Side-chain recognition between an antibody Fv and a helical target

The target is an alpha-glycerophosphate oxidase C-terminal domain-containing protein from Pseudomonadota, possibly just one domain of it: MPGGDFPVDGYEREVERLGAKHAYLDAALARRLIRLYGTCAAELLGDAKKTEDLGRQFGAGLSEREVTWLREKEFAATADDVLWRRTKLGLRLDAKQADELAAWLAA

The starting Fv, with heavy and light variable domains: VH: EVQLVQSGAEVKKPGSSVKVSCKASGYKAGFGFMHWVRQAPGQSLEWIGYIDTLEGAADYNQKFKNRATLTVDNPTNTAYMELSSLRSEDTAFYYCVNRQNFPQYWGQGTLVTVSS VL: DIQLTQSPSTLSASVGDRVTITCRASESLSDYDIDDLTWFQQKPGKAPKLLMYAGSNLQSGVPSRFSGSGSGTEFTLTISSLQPDDFATYYCQQSRSVPYSFGQGTKVEVK

Predicted structure:
Amino acid sequence: MPGGDFPVDGYEREVERLGAKHAYLDAALARRLIRLYGTCAAELLGDAKKTEDLGRQFGAGLSEREVTWLREKEFAATADDVLWRRTKLGLRLDAKQADELAAWLAA
Amino acid sequence: EVQLVQSGAEVKKPGSSVKVSCKASGYKAGFGFMHWVRQAPGQSLEWIGYIDTLEGAADYNQKFKNRATLTVDNPTNTAYMELSSLRSEDTAFYYCVNRQNFPQYWGQGTLVTVSS
Amino acid sequence: DIQLTQSPSTLSASVGDRVTITCRASESLSDYDIDDLTWFQQKPGKAPKLLMYAGSNLQSGVPSRFSGSGSGTEFTLTISSLQPDDFATYYCQQSRSVPYSFGQGTKVEVK
């Protein structure tokens, strides 16, 4: 997992640093991005200045920008790759949201 | 509109324990990290530790590790700081601080007085 | 552990003065384009109030007469024209390394 080499004592610092640069992020999202992507979270978000810059929202804070990152950088091809293998957001999306993600990925 | 409301002032005897509560309200997403900081009268601030309110894991200033316990009760959005084996030098204002994606929110402070 | 030393410890000033407060860290607080340094204002009997974060970013609602600068081990808080509301004690805090720590404070008082 990219960025999974964070020491425990760096976790809170990196969440706060990401939030300082991307103030539009809510706390849960900033923490999830740092947990999953470590310092790559900043590269994933790039020059985004507001939530709308992340593109389509699939639920539970999963954005088009994150899905694009997973597809291009971590080779997630299907909704199951995204929801269960890479993020575990499958526990938090309903069937309609999961189907919408699958449809988006197939297009 | 985020508010942190702390429990009231306490007077304690040396050797006892105190548990300060901090109830969070008015936020839209996630509770974030809850930090605890104290300030003895007329002195600077001292960081006690933080708790990750989603995972329940805490990290402590080593000075307090064997005496401080940070917990959270997510159903009530309330964080707790318990300090045991109290001494007179523990007399201070104790603050909870929510730190997530700035701004930071501070509780109003709880004066804990430790005296014989 | 990272120690923060503020200077001066006490500063007497008049309304309209330019005020400069320095915070020195025992280790660098800088990484990439982020400084792990925060400034607070505290008035007697009140909780500290956030002024600046990440070294030089002004918190929403804080007057623009406050500014932050510096990097590495030396940081400065500047009040360009002191107002009556600005008489208070100012603290820097580092969030680079646990245990997080604060400077000893700088009291700005009426000359």

The site centers on a helical stretch of the target from Tyr11 to Ala20, where acidic Glu12, Glu14 and Glu16 mingle with basic Arg13 and Arg17. A loop leads on to a further helical stretch bearing Ala27, Ala28, Arg31 and Arg35. Antibody residues are labeled heavy or light and numbered sequentially along each chain; unlabeled residues are the target's. Every structure here, and every gain, loss or lack of change, is a computed estimate rather than a measurement. Each candidate is made from, and compared with, the best design so far, called the incumbent.

The first candidate has asparagine in place of heavy Tyr50, which packs on Glu12, and glycine in place of light Tyr53, a framework residue lying against Ala20. The pair is predicted to be strongly deleterious. No reliable pose emerges. Losing both rings probably strips away useful packing surface, though their shares cannot be separated.

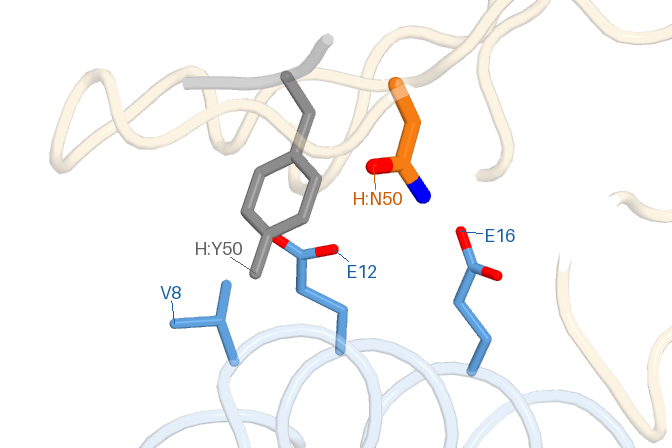
Asparagine in place of heavy Tyr50 near Glu12 and Glu16, with the old side chain gray, the new one orange and target residues blue. Only one of the repeated predictions is pictured each time, with dashes for its possible hydrogen bonds; the discussion ignores those that don't recur across predictions.

The next puts tyrosine in place of both heavy Asp52 and light Arg96. In CDR-H2, the aspartate forms a salt bridge with Arg31. In CDR-L3, the arginine packs on Arg13 and makes a backbone hydrogen bond to it, while lying near the like charges of Arg13 and Arg17. This candidate is expected to be a much weaker binder, and its placement is uncertain. The lost salt bridge is a plausible cause, but either replacement could contribute.

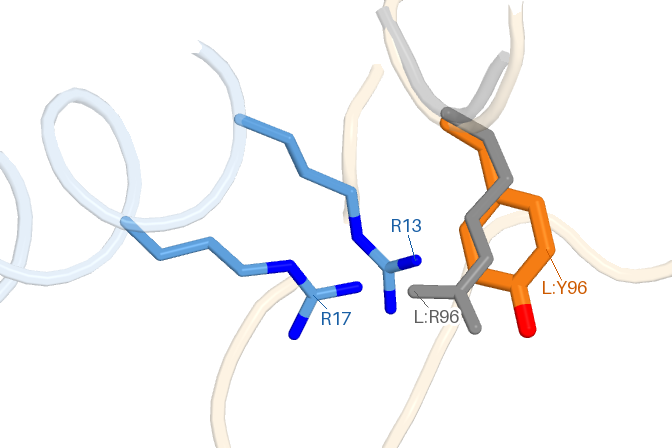
Tyrosine in place of light Arg96, with Arg13 and Arg17.

Lysine in place of heavy Ala29 alters a CDR-H1 position with no steady target contact. The predicted effect is neutral. The lysine only grazes Asp26, presumably too loosely for the opposite charges to matter, and the incumbent stays.

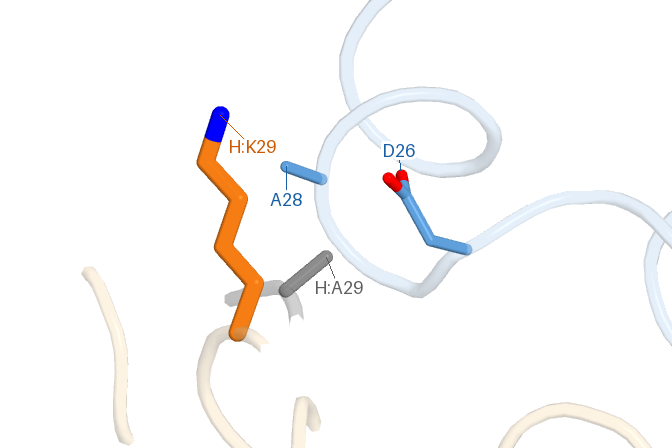
Lysine in place of heavy Ala29, with Asp26 and Ala28.

Another candidate combines phenylalanine in place of heavy Leu54, lysine in place of heavy Ala57, and valine in place of both heavy Asn101 and light Ile34. Leu54 of the heavy chain packs on Arg31, heavy Ala57 has no regular partner, heavy Asn101 lies on Gly19 and hydrogen-bonds to the Leu25 backbone, and light Ile34 rests on Arg17. Together the replacements are expected to hurt. The pose is unresolved; valine's inability to form a side-chain hydrogen bond is one possible reason among several.

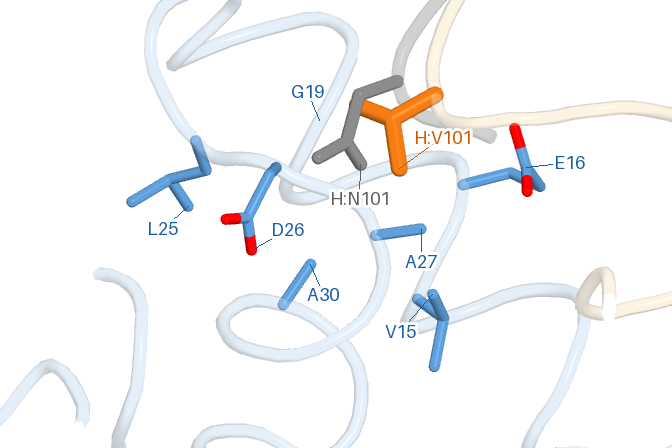
Valine in place of heavy Asn101, with Glu16, Gly19, Leu25 and their neighbors.

Leucine in place of heavy Arg99 changes a CDR-H3 residue that just brushes Glu12 and Glu16. It is predicted to be deleterious, leaving no dependable pose. Even with so little direct contact, a positive charge may be valuable beside these carboxylates.

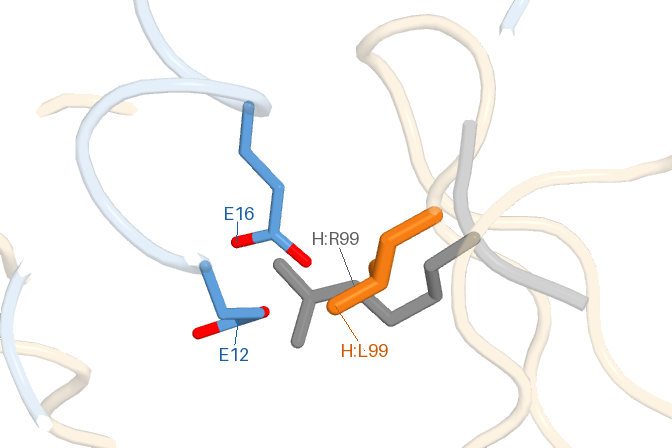
Leucine in place of heavy Arg99, with Glu12 and Glu16.

Next come leucine in place of heavy Phe33, threonine in place of heavy Tyr50, glutamate in place of heavy Asp52 and glycine in place of light Asp31. The original heavy residues pack on Tyr11, Glu12 and Val15 and bridge to Arg31. Light Asp31, close to the like-charged Glu14, packs on Arg17 and makes a backbone hydrogen bond to it. A much weaker binder is expected. The model cannot settle on a pose, perhaps because so much aromatic surface disappears at once.

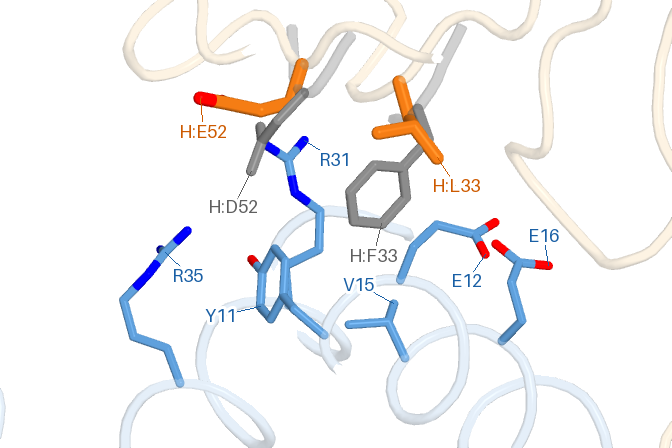
Leucine in place of heavy Phe33 and glutamate in place of heavy Asp52, laid onto the earlier pose near Tyr11, Glu12, Val15 and Arg31.

In CDR-L1, asparagine in place of light Asp31 accompanies threonine in place of light Ile34. Both original residues touch Arg17. The combination is expected to hurt badly, and no clear binding geometry results. Arg17 may need the nearby negative charge, the nonpolar cover for its aliphatic stem, or both.

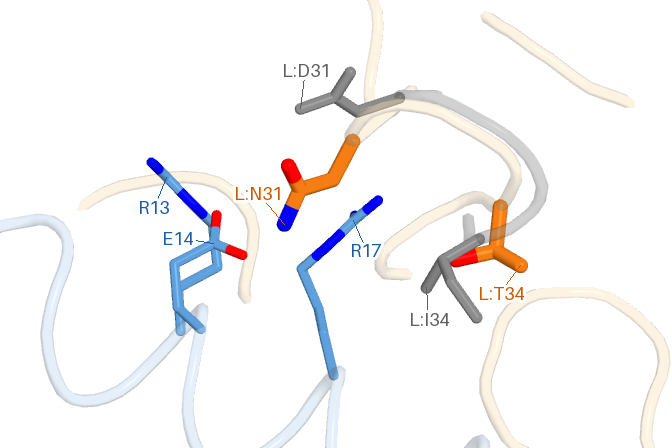
Asparagine in place of light Asp31 and threonine in place of light Ile34, laid onto the earlier pose near Arg13, Glu14 and Arg17.

Leucine in place of heavy Gly32 adds a side chain where CDR-H1 scarcely reaches Arg31. The replacement is predicted to be neutral and is not kept. Leucine packs on Ala27 and Arg31, so there seems to be room, but these contacts do not explain why nothing is gained.

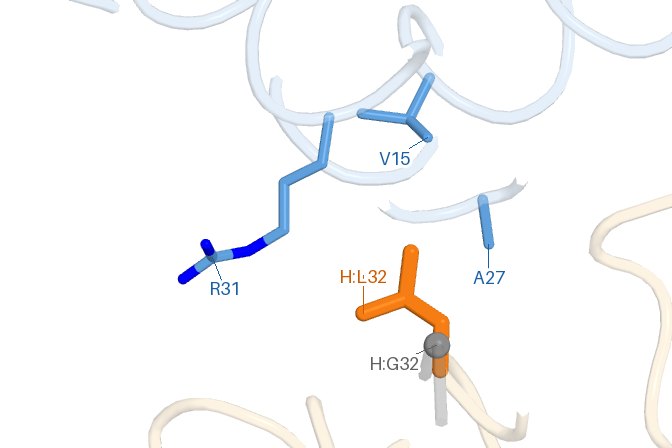
Leucine in place of heavy Gly32, with Val15, Ala27 and Arg31.

A further candidate has glutamate in place of both heavy Gly32, at the edge of Arg31, and heavy Asp52, its salt-bridge partner. The prediction is strongly deleterious, with no trustworthy pose. Acids might seem well matched to an arginine, but these could repel each other, or the extra methylene at heavy position 52 could misplace the carboxylate.

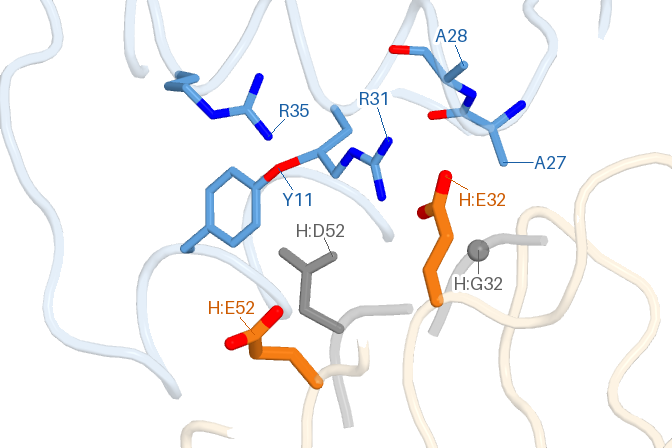
Glutamate in place of heavy Gly32 and heavy Asp52, with Tyr11, Ala27, Arg31 and Arg35.

Tryptophan in place of heavy Phe33 enlarges the ring that lies on Tyr11, Glu12 and Val15. It is expected neither to help nor to hurt. The indole preserves those contacts and reaches Arg31, suggesting that phenylalanine already supplies the packing that matters. The incumbent is retained.

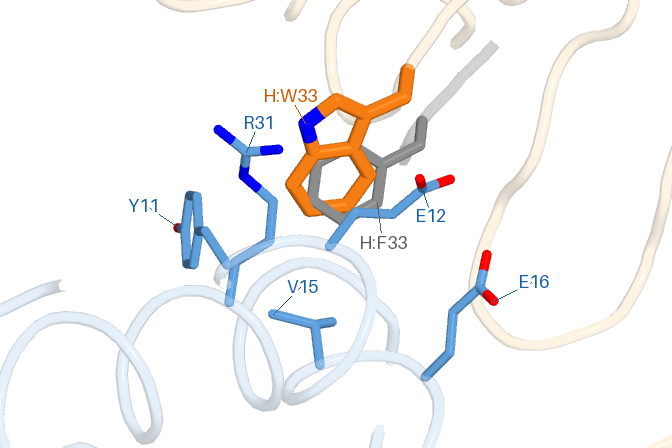
Tryptophan in place of heavy Phe33, with Tyr11, Glu12, Val15 and Arg31.

Tyrosine in place of light Arg96 now appears alone, changing the residue that contacts Arg13 and sits near Arg17. It is predicted to be beneficial, and this candidate becomes the incumbent. The backbone hydrogen bond to Arg13 survives, although light Asp31 loses its backbone hydrogen bond to Arg17 and light Asp36 its packing there. Relief of repulsion between positive charges is the likely gain. By inference, the earlier double-tyrosine candidate suffers from its replacement of heavy Asp52, alone or in combination.

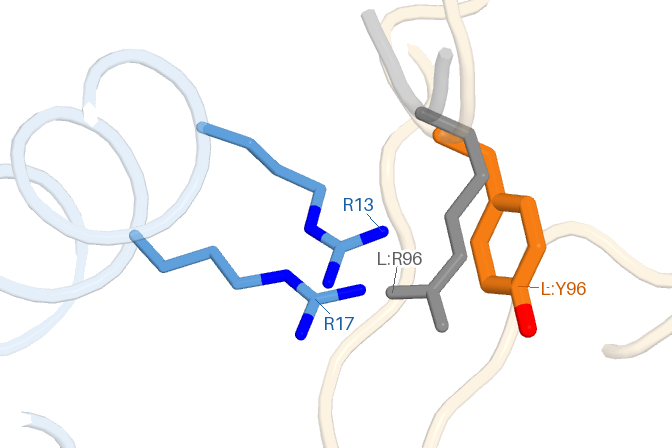
Tyrosine in place of light Arg96, with Arg13 and Arg17.

Histidine in place of heavy Phe33 brings a different ring to Tyr11, Glu12 and Val15. The candidate is expected to be a far weaker binder and cannot be placed with confidence. Since tryptophan is tolerated, the patch appears to need a large, mostly nonpolar face, which the smaller, polar imidazole lacks.

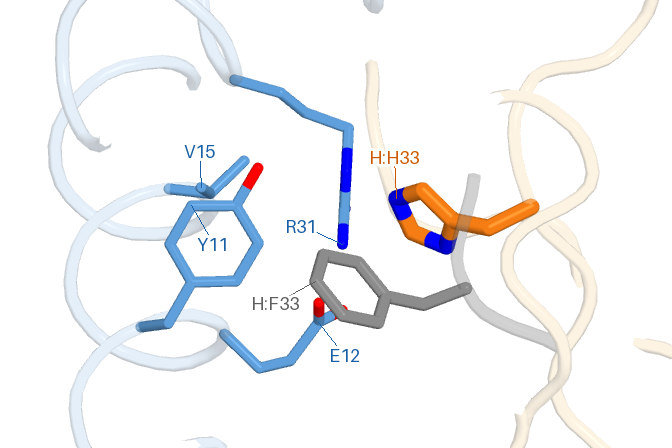
Histidine in place of heavy Phe33, with Tyr11, Glu12, Val15 and Arg31.

Aspartate in place of heavy Phe31, which has no lasting target contact, is paired with isoleucine in place of heavy Glu55, which forms a salt bridge with Arg35. The pair is expected to help, and both replacements enter the incumbent. The aspartate lightly touches Arg31, and the isoleucine skims Tyr11 and Arg35. Elsewhere, heavy Asp52 gains packing on Tyr11, light Tyr96 packs on Arg13, and light Ile34 makes a backbone hydrogen bond to Arg17. The benefit may come from a resettling of the whole interface, for which neither replacement can be credited alone.

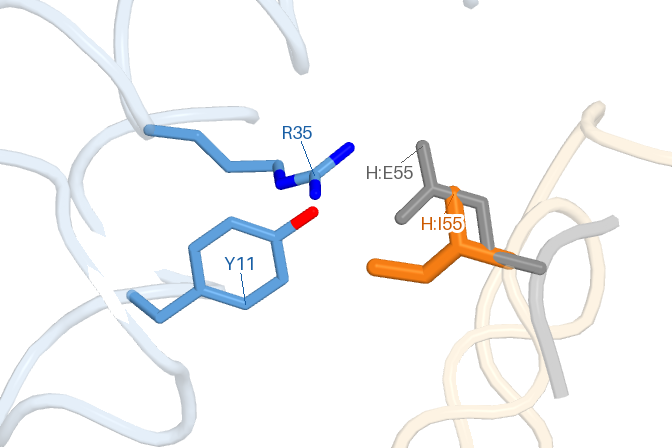
Isoleucine in place of heavy Glu55 near Tyr11 and Arg35, with the old binder laid onto the new pose.

The following candidate has arginine in place of heavy Phe33, aspartate in place of heavy Leu54, phenylalanine in place of light Ile34 and glutamine in place of light Tyr96. In the incumbent, heavy Phe33 covers Tyr11, Glu12, Val15 and Arg31, and heavy Leu54 covers Ala27, Ala28 and Arg31; light Ile34 and light Tyr96 hold Arg17 and Arg13, respectively. The set is predicted to be highly deleterious. No convincing pose is found, plausibly because charged groups land where nonpolar packing is needed.

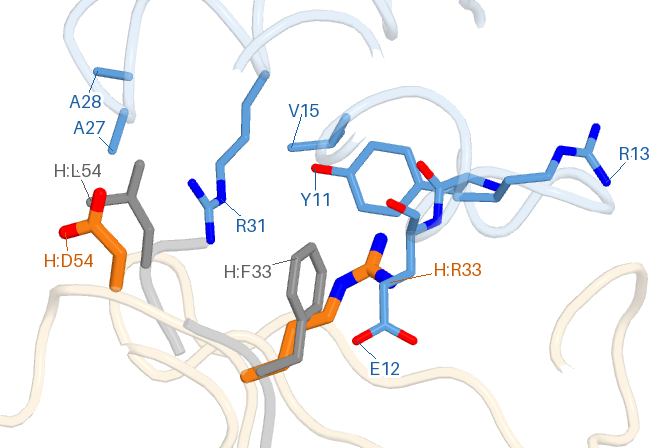
Arginine in place of heavy Phe33 and aspartate in place of heavy Leu54, laid onto the earlier pose near Tyr11, Val15, Ala28 and Arg31.

Within the heavy chain, another puts tyrosine in place of Asp31, isoleucine in place of Phe33, valine in place of Leu54 and lysine in place of Ile55. Heavy Phe33 and Leu54 pack as just described, while heavy Asp31 grazes Arg31 and heavy Ile55 grazes Tyr11 and Arg35. Much weaker binding is expected, and the pose is again undefined. Smaller branched side chains may leave gaps, and lysine may be repelled by Arg35.

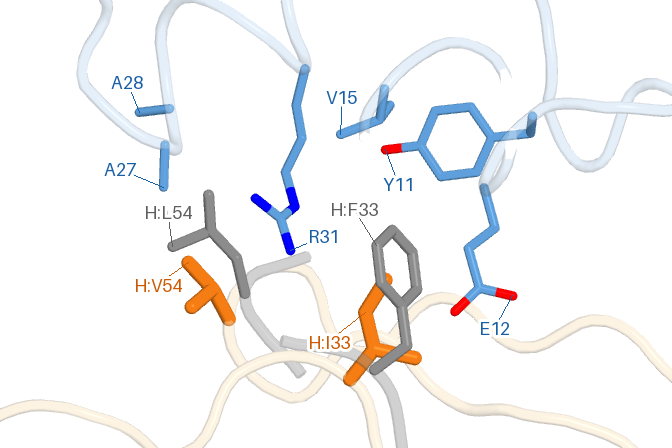
Isoleucine in place of heavy Phe33 and valine in place of heavy Leu54, laid onto the earlier pose near Tyr11, Val15, Ala28 and Arg31.

Isoleucine in place of heavy Ala57, phenylalanine in place of heavy Gln100, arginine in place of heavy Asn101 and glutamate in place of light Asp31 arrive together. In the incumbent, the first two positions have no steady contact, heavy Asn101 only brushes Glu16, and light Asp31 packs and forms a salt bridge with Arg17, near Glu14. This candidate is expected to be a stronger binder and becomes the incumbent.

Heavy Arg101 hydrogen-bonds to the backbone of Gly19, Ala23 and Leu25, packs on Gly19, Ala20 and Ala23, and makes a backbone hydrogen bond to Glu16. Its guanidinium is well suited to carbonyls exposed where a helix ends, a likely contribution although no candidate isolates it. Heavy Ile57 packs on Pro7, heavy Phe100 skims Glu16, and light Glu31 keeps the salt bridge, still near Glu14. Heavy Phe33 and Phe102 gain contacts with Glu16 and heavy Lys65 with Phe6, while light Ile34 loses its hydrogen bond.

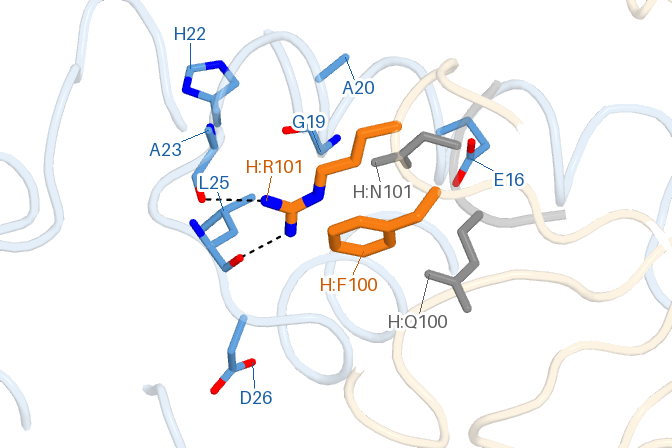
Arginine in place of heavy Asn101 and phenylalanine in place of heavy Gln100, with Glu16, Gly19, Ala20, Ala23 and Leu25.

Leucine in place of heavy Tyr50, which packs on Glu12, is combined with glutamate in place of light Leu29, in marginal contact with Arg17. The predicted effect is deleterious. Leucine still touches Glu12, and the glutamate finds no stable partner. Light Asp35 and Asp36 gain salt bridges with Arg17 and Arg13, respectively, but heavy His35, Asp59 and Lys65 lose their packing on Glu12, Pro7 and Phe6. The Fv may be shifting toward its light-chain contacts at the heavy chain's expense.

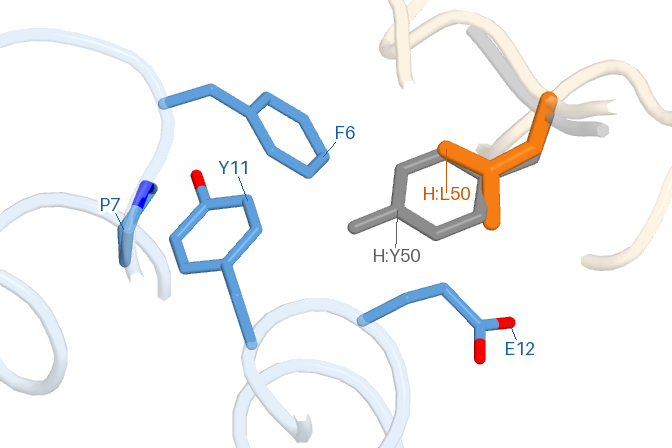
Leucine in place of heavy Tyr50, with Phe6, Pro7, Tyr11 and Glu12.

Glycine in place of light Asp36 removes a side chain that packs on Arg13 and forms a salt bridge with Arg17. This is expected to hurt severely. Glycine makes no consistent contact, and heavy Gly32 loses its backbone hydrogen bond to Arg31, while heavy Phe33 and His35 lose packing on Glu16 and Glu12. The aspartate therefore seems to steady the whole interface.

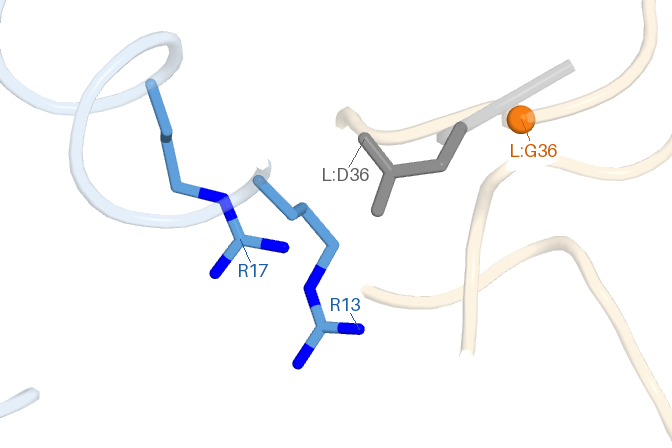
Glycine in place of light Asp36, with Arg13 and Arg17.

The best design overall is the standing incumbent: VH: EVQLVQSGAEVKKPGSSVKVSCKASGYKAGDGFMHWVRQAPGQSLEWIGYIDTLIGIADYNQKFKNRATLTVDNPTNTAYMELSSLRSEDTAFYYCVNRFRFPQYWGQGTLVTVSS VL: DIQLTQSPSTLSASVGDRVTITCRASESLSEYDIDDLTWFQQKPGKAPKLLMYAGSNLQSGVPSRFSGSGSGTEFTLTISSLQPDDFATYYCQQSYSVPYSFGQGTKVEVK

It carries heavy Asp31, Ile55, Ile57, Phe100 and Arg101, with light Glu31 and Tyr96. It is predicted to be a much stronger binder than the starting Fv, with moderate confidence in the modelled interface.

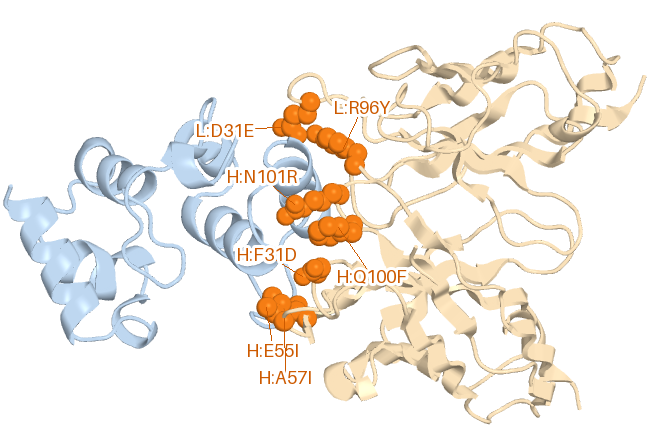
The whole final complex, target pale blue and binder pale orange, with side chains that differ from the start as orange spheres.

For this target, the predictions favor a large, nonpolar aromatic at heavy 33 over Tyr11, Glu12 and Val15, surrounded by matched charges. Heavy Arg99 forms salt bridges with Glu12 and Glu16 in the best design, and light Asp36 does so with Arg17. Beside Arg13, uncharged tyrosine is preferred to arginine at light 96. Support from combined replacements is less direct, but favors tyrosine at heavy 50, aspartate at heavy 52 and leucine at heavy 54, an acid at light 31 and isoleucine at light 34 around Arg17, and arginine at heavy 101 reaching the target's backbone.

The same predictions argue against a small polar ring at heavy 33, removal of the charges at heavy 99 or light 36, and a positive side chain facing Arg13 and Arg17. Added bulk at the rim is not enough to earn a predicted gain, and the salt bridge to Arg35 appears dispensable.